Minibinder swaps against RadC from Natrinema altunense

Target, DNA repair protein RadC (possibly a single domain of it): MNLSYSEIDEKLTSPSDVKSRYNHLKEKPKEYFYAVFLRADNSVIGDKLIGAGDPSNVATDIGDIVRTASVTNAQAVILVHNHPSLKSGATEADVEVTKEVEEVLQLLGIDLLDHLIIAEPVYSMKQHGDL

Starting binder, 91 residues: MKKKKKKKSKKKKKKKLKKHKKKLAKLMLKLALSGGGDEDAYQVQKYIDEIDKLDPEEKEILQKFFRKLIKILFPEFSEKSFKKLVKKAKK

In silico complex, binder last:
Amino acid sequence: MNLSYSEIDEKLTSPSDVKSRYNHLKEKPKEYFYAVFLRADNSVIGDKLIGAGDPSNVATDIGDIVRTASVTNAQAVILVHNHPSLKSGATEADVEVTKEVEEVLQLLGIDLLDHLIIAEPVYSMKQHGDL
Amino acid sequence: MKKKKKKKSKKKKKKKLKKHKKKLAKLMLKLALSGGGDEDAYQVQKYIDEIDKLDPEEKEILQKFFRKLIKILFPEFSEKSFKKLVKKAKK
Repeated sequence: MNLSYSEIDEKLTSPSDVKSRYNHLKEKPKEYFYAVFLRADNSVIGDKLIGAGDPSNVATDIGDIVRTASVTNAQAVILVHNHPSLKSGATEADVEVTKEVEEVLQLLGIDLLDHLIIAEPVYSMKQHGDL
Repeated sequence: MKKKKKKKSKKKKKKKLKKHKKKLAKLMLKLALSGGGDEDAYQVQKYIDEIDKLDPEEKEILQKFFRKLIKILFPEFSEKSFKKLVKKAKK
């Protein structure tokens, strides 16, 4: 379990906040998929690298998101990943993974607030109605 | 009237299914976090037995969701091996 705790009461209340935290992923040569675990006031408990490479590998790691959210007592989750091509927009795989995570989290009383795709420009699935 | 009855029945059925999905998800997550404790496994098996008593449409939907949860929470198990594991638990 490689949960990275936040040092400070950092809050993620907008796509701009997430962009500020994760924009460095634009420079990565492959996809890196993070889950960010939040308190009820949207302060960050921590984040976790869920997977790298193929979005289907992230689908097999949904259990890790759910288990980590439960053990940290997270009230909300944000998903973040980059497109190495910098192509903005959600793929079918991105939408499928996001719907699966949201369905399970919602049944457990945990909100999936957004899924941000780090690209040019950064793409909020919530703002575009994909979530 | 016929149209209104059908819509009301569909809404009630959808609400019932959501309640079952929520209960199943909570039971299976508790089992996963406990490392497979006998009491938690017994509660899962008991609930699977309740699902088997539902009408065929509801049963099929919930069994599909159950298989999805096994894949998510217990990826080392097939549906068959998971059912065998929880069936042997006793309280």

The site lay on the target's helices, along I62 to V71 and E100 to L108. It combined a largely nonpolar patch (I62, G63, V66, V101, V104, L107, L108) with the charged R67, E100 and E103, and the binder faced it with helices 1 and 3. All structures and outcomes here were computed, and no affinity was measured. Each mutant carried swaps in the binder and was compared with the reference, the best design up to that point.

The first mutant combined A25N in helix 1 with L73K in helix 3. A25 had grazed the target's L107 and L108, and L73 its V66 and R67. The binder was predicted to bind less readily, and the pair was dropped. No reliable pose emerged. Both swaps brought polar groups toward nonpolar surface, and the lysine may also have repelled R67, but their effects could not be separated.

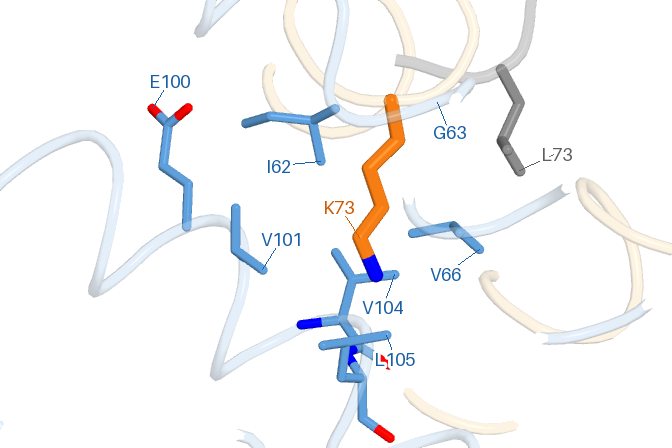
L73K laid onto the earlier pose, with the old side chain gray, the new one orange and target residues, including I62, V66 and V104, blue. These views use one predicted model apiece and draw its polar contacts as dashes; only those that persist from model to model count as bonds in the text.

Next came I72F with L73F, both in helix 3. I72 had rested against the target's I62, while L73 lay loosely by V66 and R67. With both in place, the binder appeared to match the reference in the prediction, and the starting design stayed. F72 spread over the target's I62, G63, E100, V101 and V104 and made a backbone hydrogen bond with G63, while F73 met V66 and hydrogen-bonded to R67 through backbone. The broader contact brought no net gain.

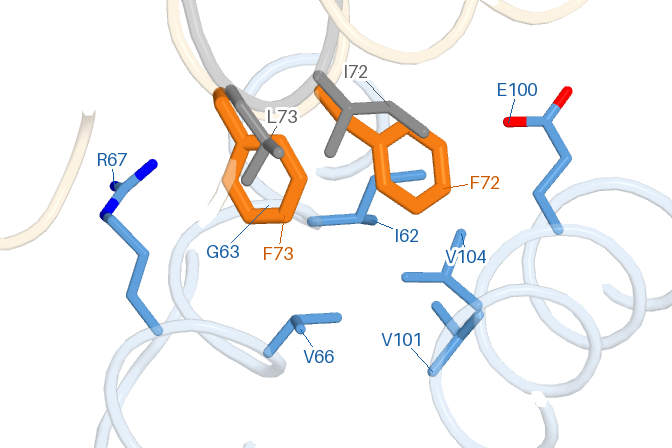
I72F and L73F with target residues including I62, G63, V66, R67 and V104.

L73F was then tried alone, replacing the leucine that skimmed the target's V66 and R67. Against the reference it won on predicted binding by a wide margin, and it was carried forward. F73 settled onto the target's G63 and V66, and binder L29 gained contact with R67. Glycine has no side chain, so the ring probably filled space over G63 that leucine had left open. By comparison, I72F seemed to have cancelled this benefit in the preceding mutant.

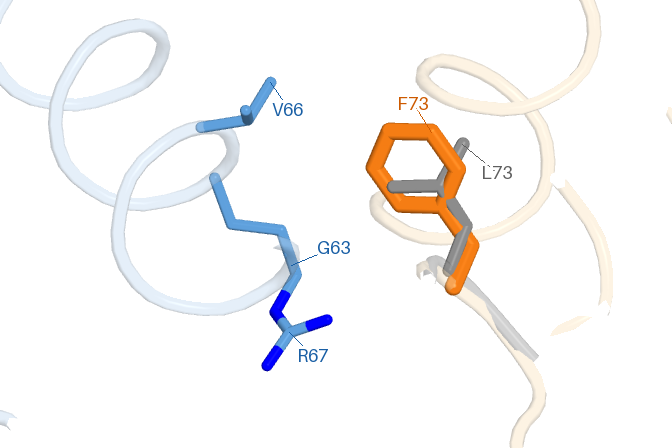
L73F with target G63, V66 and R67.

A32S in helix 1 was paired with I72M. A32 had brushed the target's R67, and I72 had touched I62 and E100. This variant was expected to bind more tightly than the reference, and both swaps were kept. The S32 hydroxyl hydrogen-bonded to R67, while M72 lay against the target's I62 and V104. The new polar bond, the flexible methionine's fit or both could have supplied the gain.

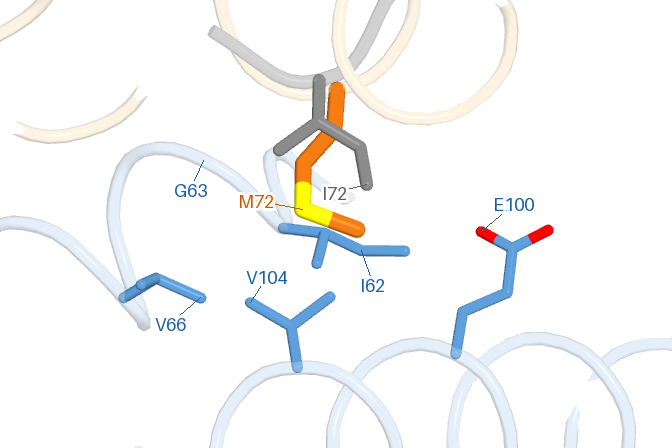
I72M with target I62, G63, V66, E100 and V104.

H20Y changed a helix 1 residue with no lasting target contact. The binder was predicted to bind as before, and the swap was set aside. The tyrosine did not engage the target either.

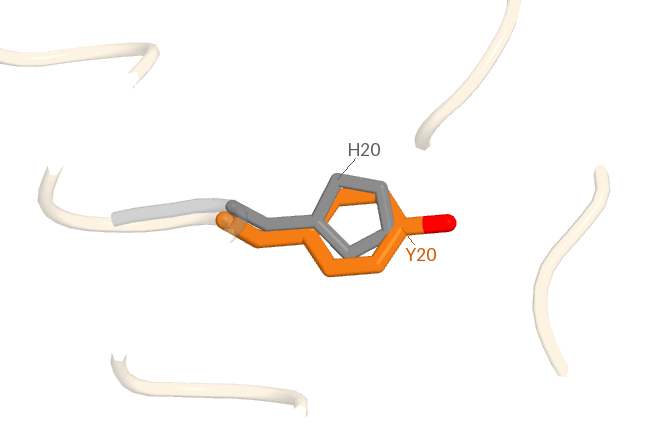
H20Y, with no target residue close enough to draw.

K22E reversed the charge of a helix 1 lysine that leaned on the target's L107. The modelled binder appeared to match the reference, which stood. E22 still leaned on L107, suggesting that charge mattered little in this contact.

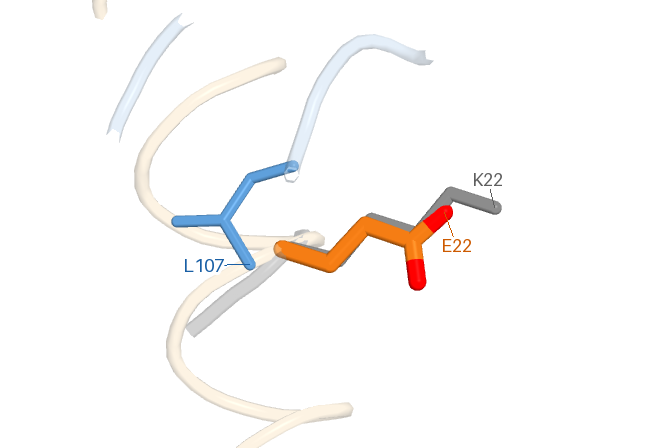
K22E beside target L107.

L33I altered a helix 1 leucine lying against the target's R67 and V71. It tied with the reference on computed binding and was not kept. Isoleucine held the same partners, so a differently branched side chain of equal size seemed to serve equally well.

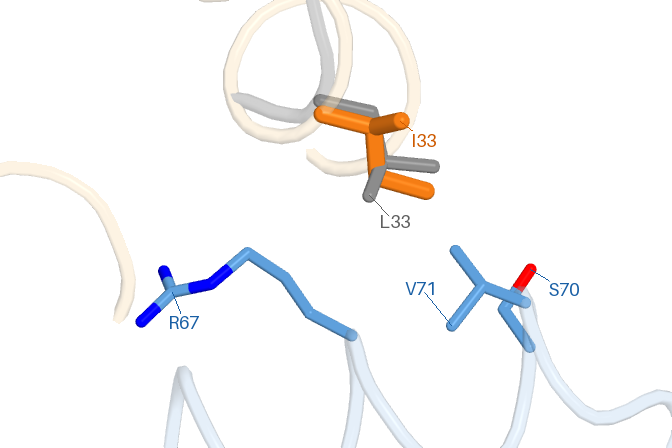
L33I with target R67, S70 and V71.

L29F and S32Y put aromatic rings into helix 1. L29 had nestled against the target's V66, R67 and L108, and S32 had hydrogen-bonded to R67. The variant was expected to bind far less tightly than the reference and was discarded. It could not be placed on the target with confidence. Crowding around R67 was plausible, though either ring could have been responsible.

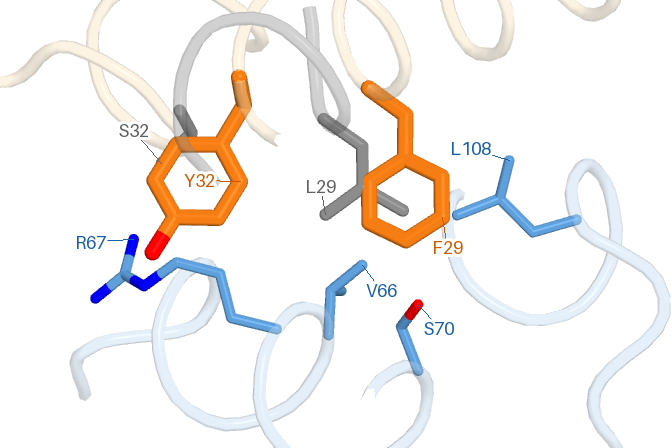
L29F and S32Y with target V66, R67, S70 and L108.

K22G removed the side chain that lay on the target's L107. Predicted binding stayed about the same, and so did the reference. Glycine kept only a faint touch on L107, implying that the lysine's contact had contributed little.

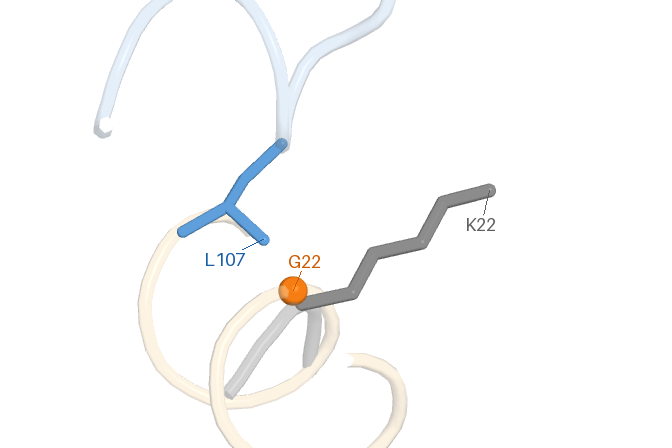
K22G beside target L107.

K22R replaced the same lysine, next to the target's L107, with another long cation. The binder again appeared to match the reference in the model, and lysine was retained. R22 kept the contact and added a hydrogen bond to the L107 backbone, perhaps too exposed to water to be worth much.

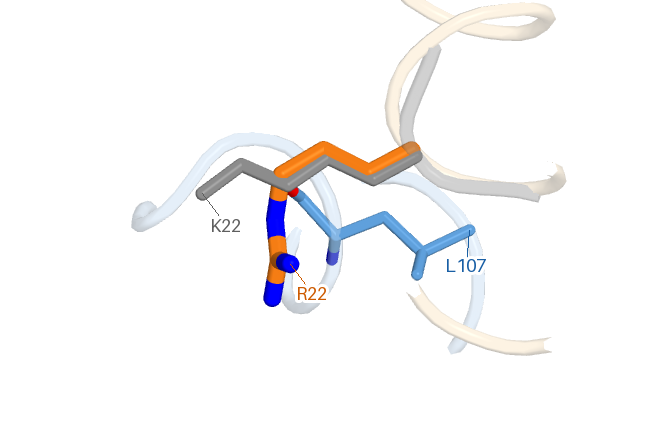
K22R beside target L107.

K21M and L29V came together in helix 1. K21 had touched the target's L107, and L29 its V66, R67 and L108. Against the reference, the pair lost heavily on predicted binding and was dropped. M21 still reached L107, but V29 only skimmed the target's V66, S70 and L108. Binder A25 gained contact with L107, while F65 lost E103. The shorter valine probably left a gap, although K21M could not be ruled out as a cause.

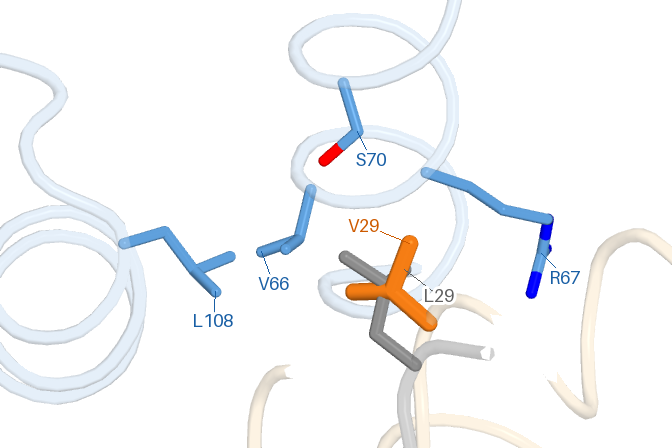
L29V with target V66, R67, S70 and L108.

K68M replaced a helix 3 lysine that formed a salt bridge with the target's E103. This variant was expected to bind more tightly than the reference, and it became the new one. M68 lay against the target's E100 and V104, and binder M72 gained a backbone hydrogen bond with G63. Covering nonpolar surface was apparently worth more than the salt bridge, which had to compete with water.

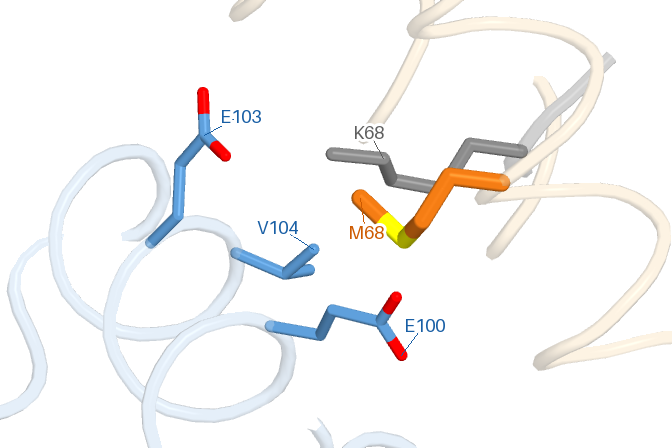
K68M with target E100, E103 and V104.

M28F in helix 1 was combined with E76Q in a loop, where neither original residue had steady target contact. The binder was predicted to bind as before, and neither swap was kept. Both new residues stayed clear of the target. Elsewhere, binder L29 and S32 gained contact with the target's S70 and R67, and K26 lost L108, with no evident net effect.

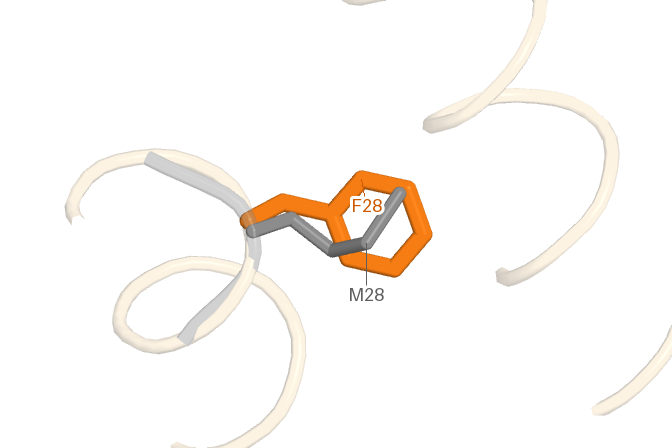
M28F, with no target residue near enough to show.

M72F replaced the methionine that covered the target's I62, E100, V101 and V104 and made a backbone hydrogen bond with G63. With it in place, the modelled binder underperformed the reference, so methionine stayed. F72 retained those contacts and also pressed on G63 and V66, but binder M68 lost the target's V104. The rigid ring may have crowded its neighbours, consistent with the earlier apparent cost of I72F.

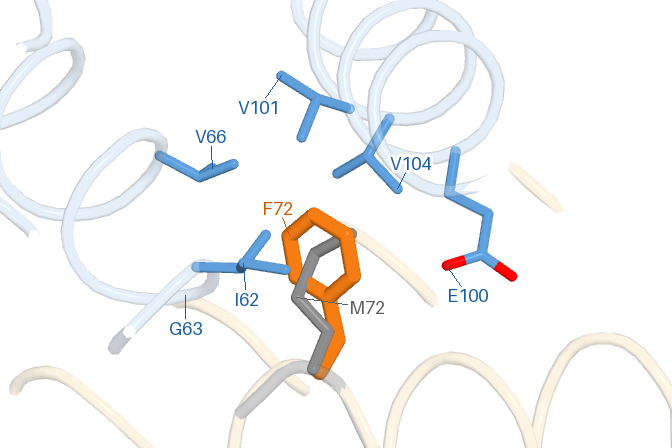
M72F with target I62, G63, V66, E100, V101 and V104.

F65N and L69I were made together in helix 3. F65 had rested on the target's E103 and L107, and L69 had grazed V104. The pair lost to the reference by a large margin on predicted binding and was discarded. No dependable pose was found. Trading the ring for a small polar amide likely uncovered L107, but the beta-branched isoleucine might also have disturbed the helix.

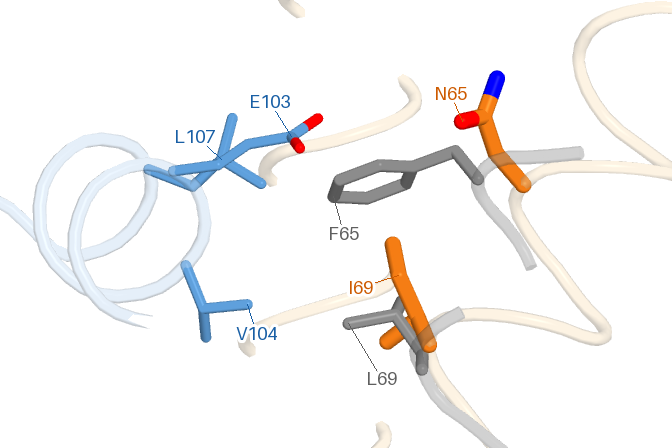
F65N and L69I with target E103, V104 and L107.

K2S changed a lysine at the start of helix 1, out of steady contact with the target. The variant was expected to bind as well as the reference and was not adopted. Serine likewise remained away from the interface.

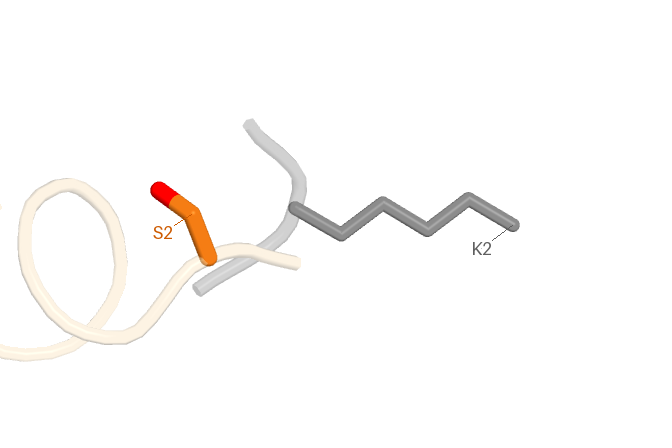
K2S, with the old binder laid onto the new pose and no target residue close enough to draw.

H20Y returned alongside Q43E in helix 2. Neither H20 nor Q43 had held a target contact. Computed binding was about unchanged, as was the reference. The replacements found no partners, and the added negative charge had no apparent effect.

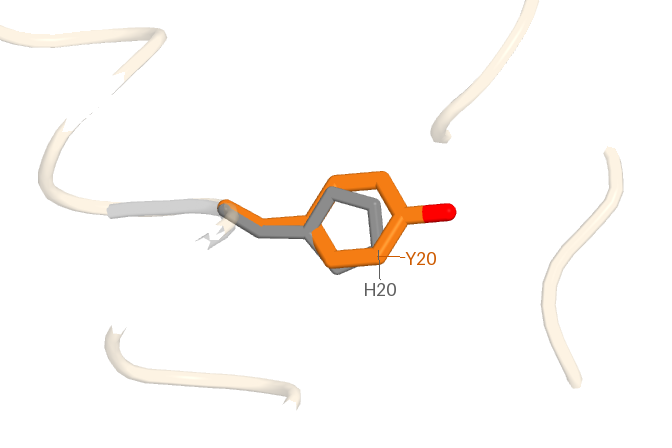
H20Y, with no target residue within drawing range.

K71R swapped a helix 3 lysine that was salt-bridged to the target's E100. The binder appeared to match the reference in the prediction, and lysine stayed. Arginine preserved the bridge, so either cation seemed adequate.

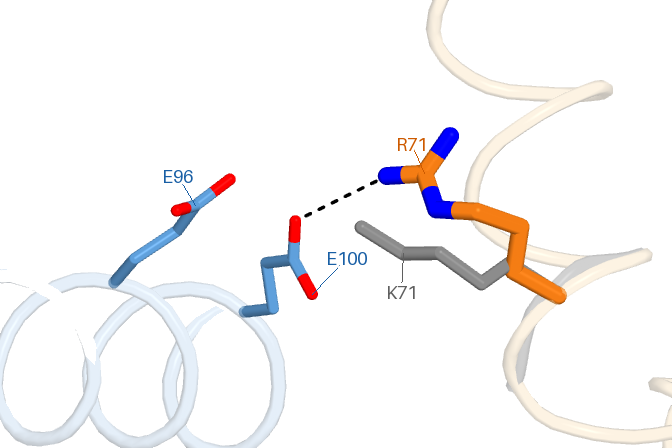
K71R with target E96 and E100.

K26E in helix 1 was paired with E39K in helix 2. K26 had lain against the target's L108, while E39 had no lasting contact. The pair tied with the reference on predicted binding and was not kept. E26 only brushed L108 and K39 stayed off the target, suggesting that the lysine's contact was dispensable.

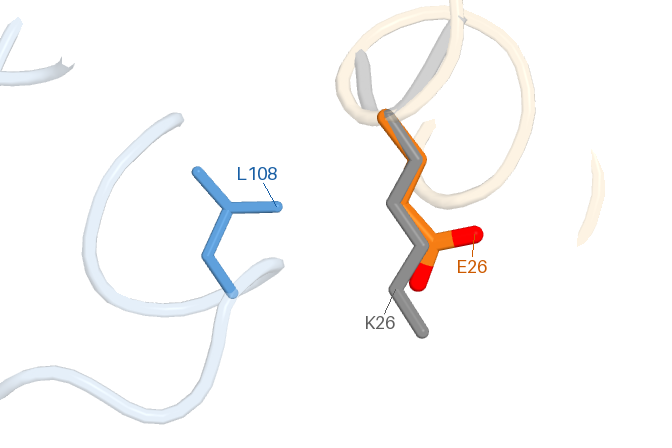
K26E beside target L108.

The best design overall carried A32S, K68M, I72M and L73F. It had a confidently modelled interface and was predicted to bind far better than the start.

Final binder: MKKKKKKKSKKKKKKKLKKHKKKLAKLMLKLSLSGGGDEDAYQVQKYIDEIDKLDPEEKEILQKFFRMLIKMFFPEFSEKSFKKLVKKAKK

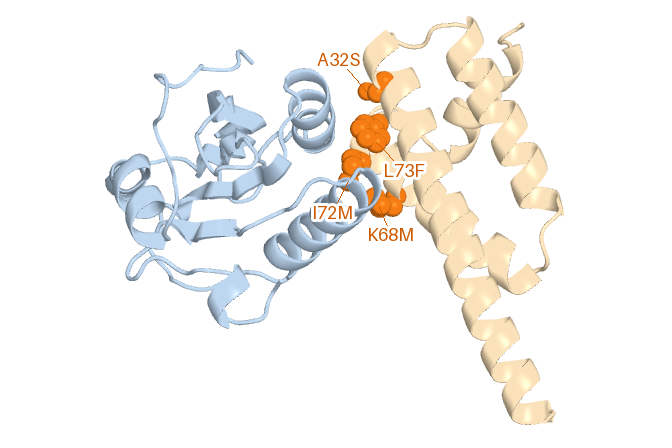
The final complex, with the target pale blue, the binder pale orange and side chains that differ from the start as orange spheres.

The predictions favored well-fitted nonpolar side chains on helix 3: phenylalanine at binder position 73 over the target's G63 and V66, methionine at 68 over E100 and V104, and methionine at 72 between I62 and V104. They also supported keeping binder F65 on the target's L107 and L29 on V66 and R67, though those residues were changed only in pairs. Around this core, the favored design had a small hydrogen-bonding serine at 32 for the target's R67, leucine or isoleucine at 33 by V71, and lysine or arginine at 71 for E100. Binder position 22 was permissive, and swaps away from the interface made little difference.

The predictions disfavored phenylalanine at 72, despite its wider contact, and preferred methionine's packing at 68 to a salt bridge. On the weaker evidence of paired swaps, they also argued against resizing L29, adding bulk at 32, or placing polar residues at 25, 65 or 73.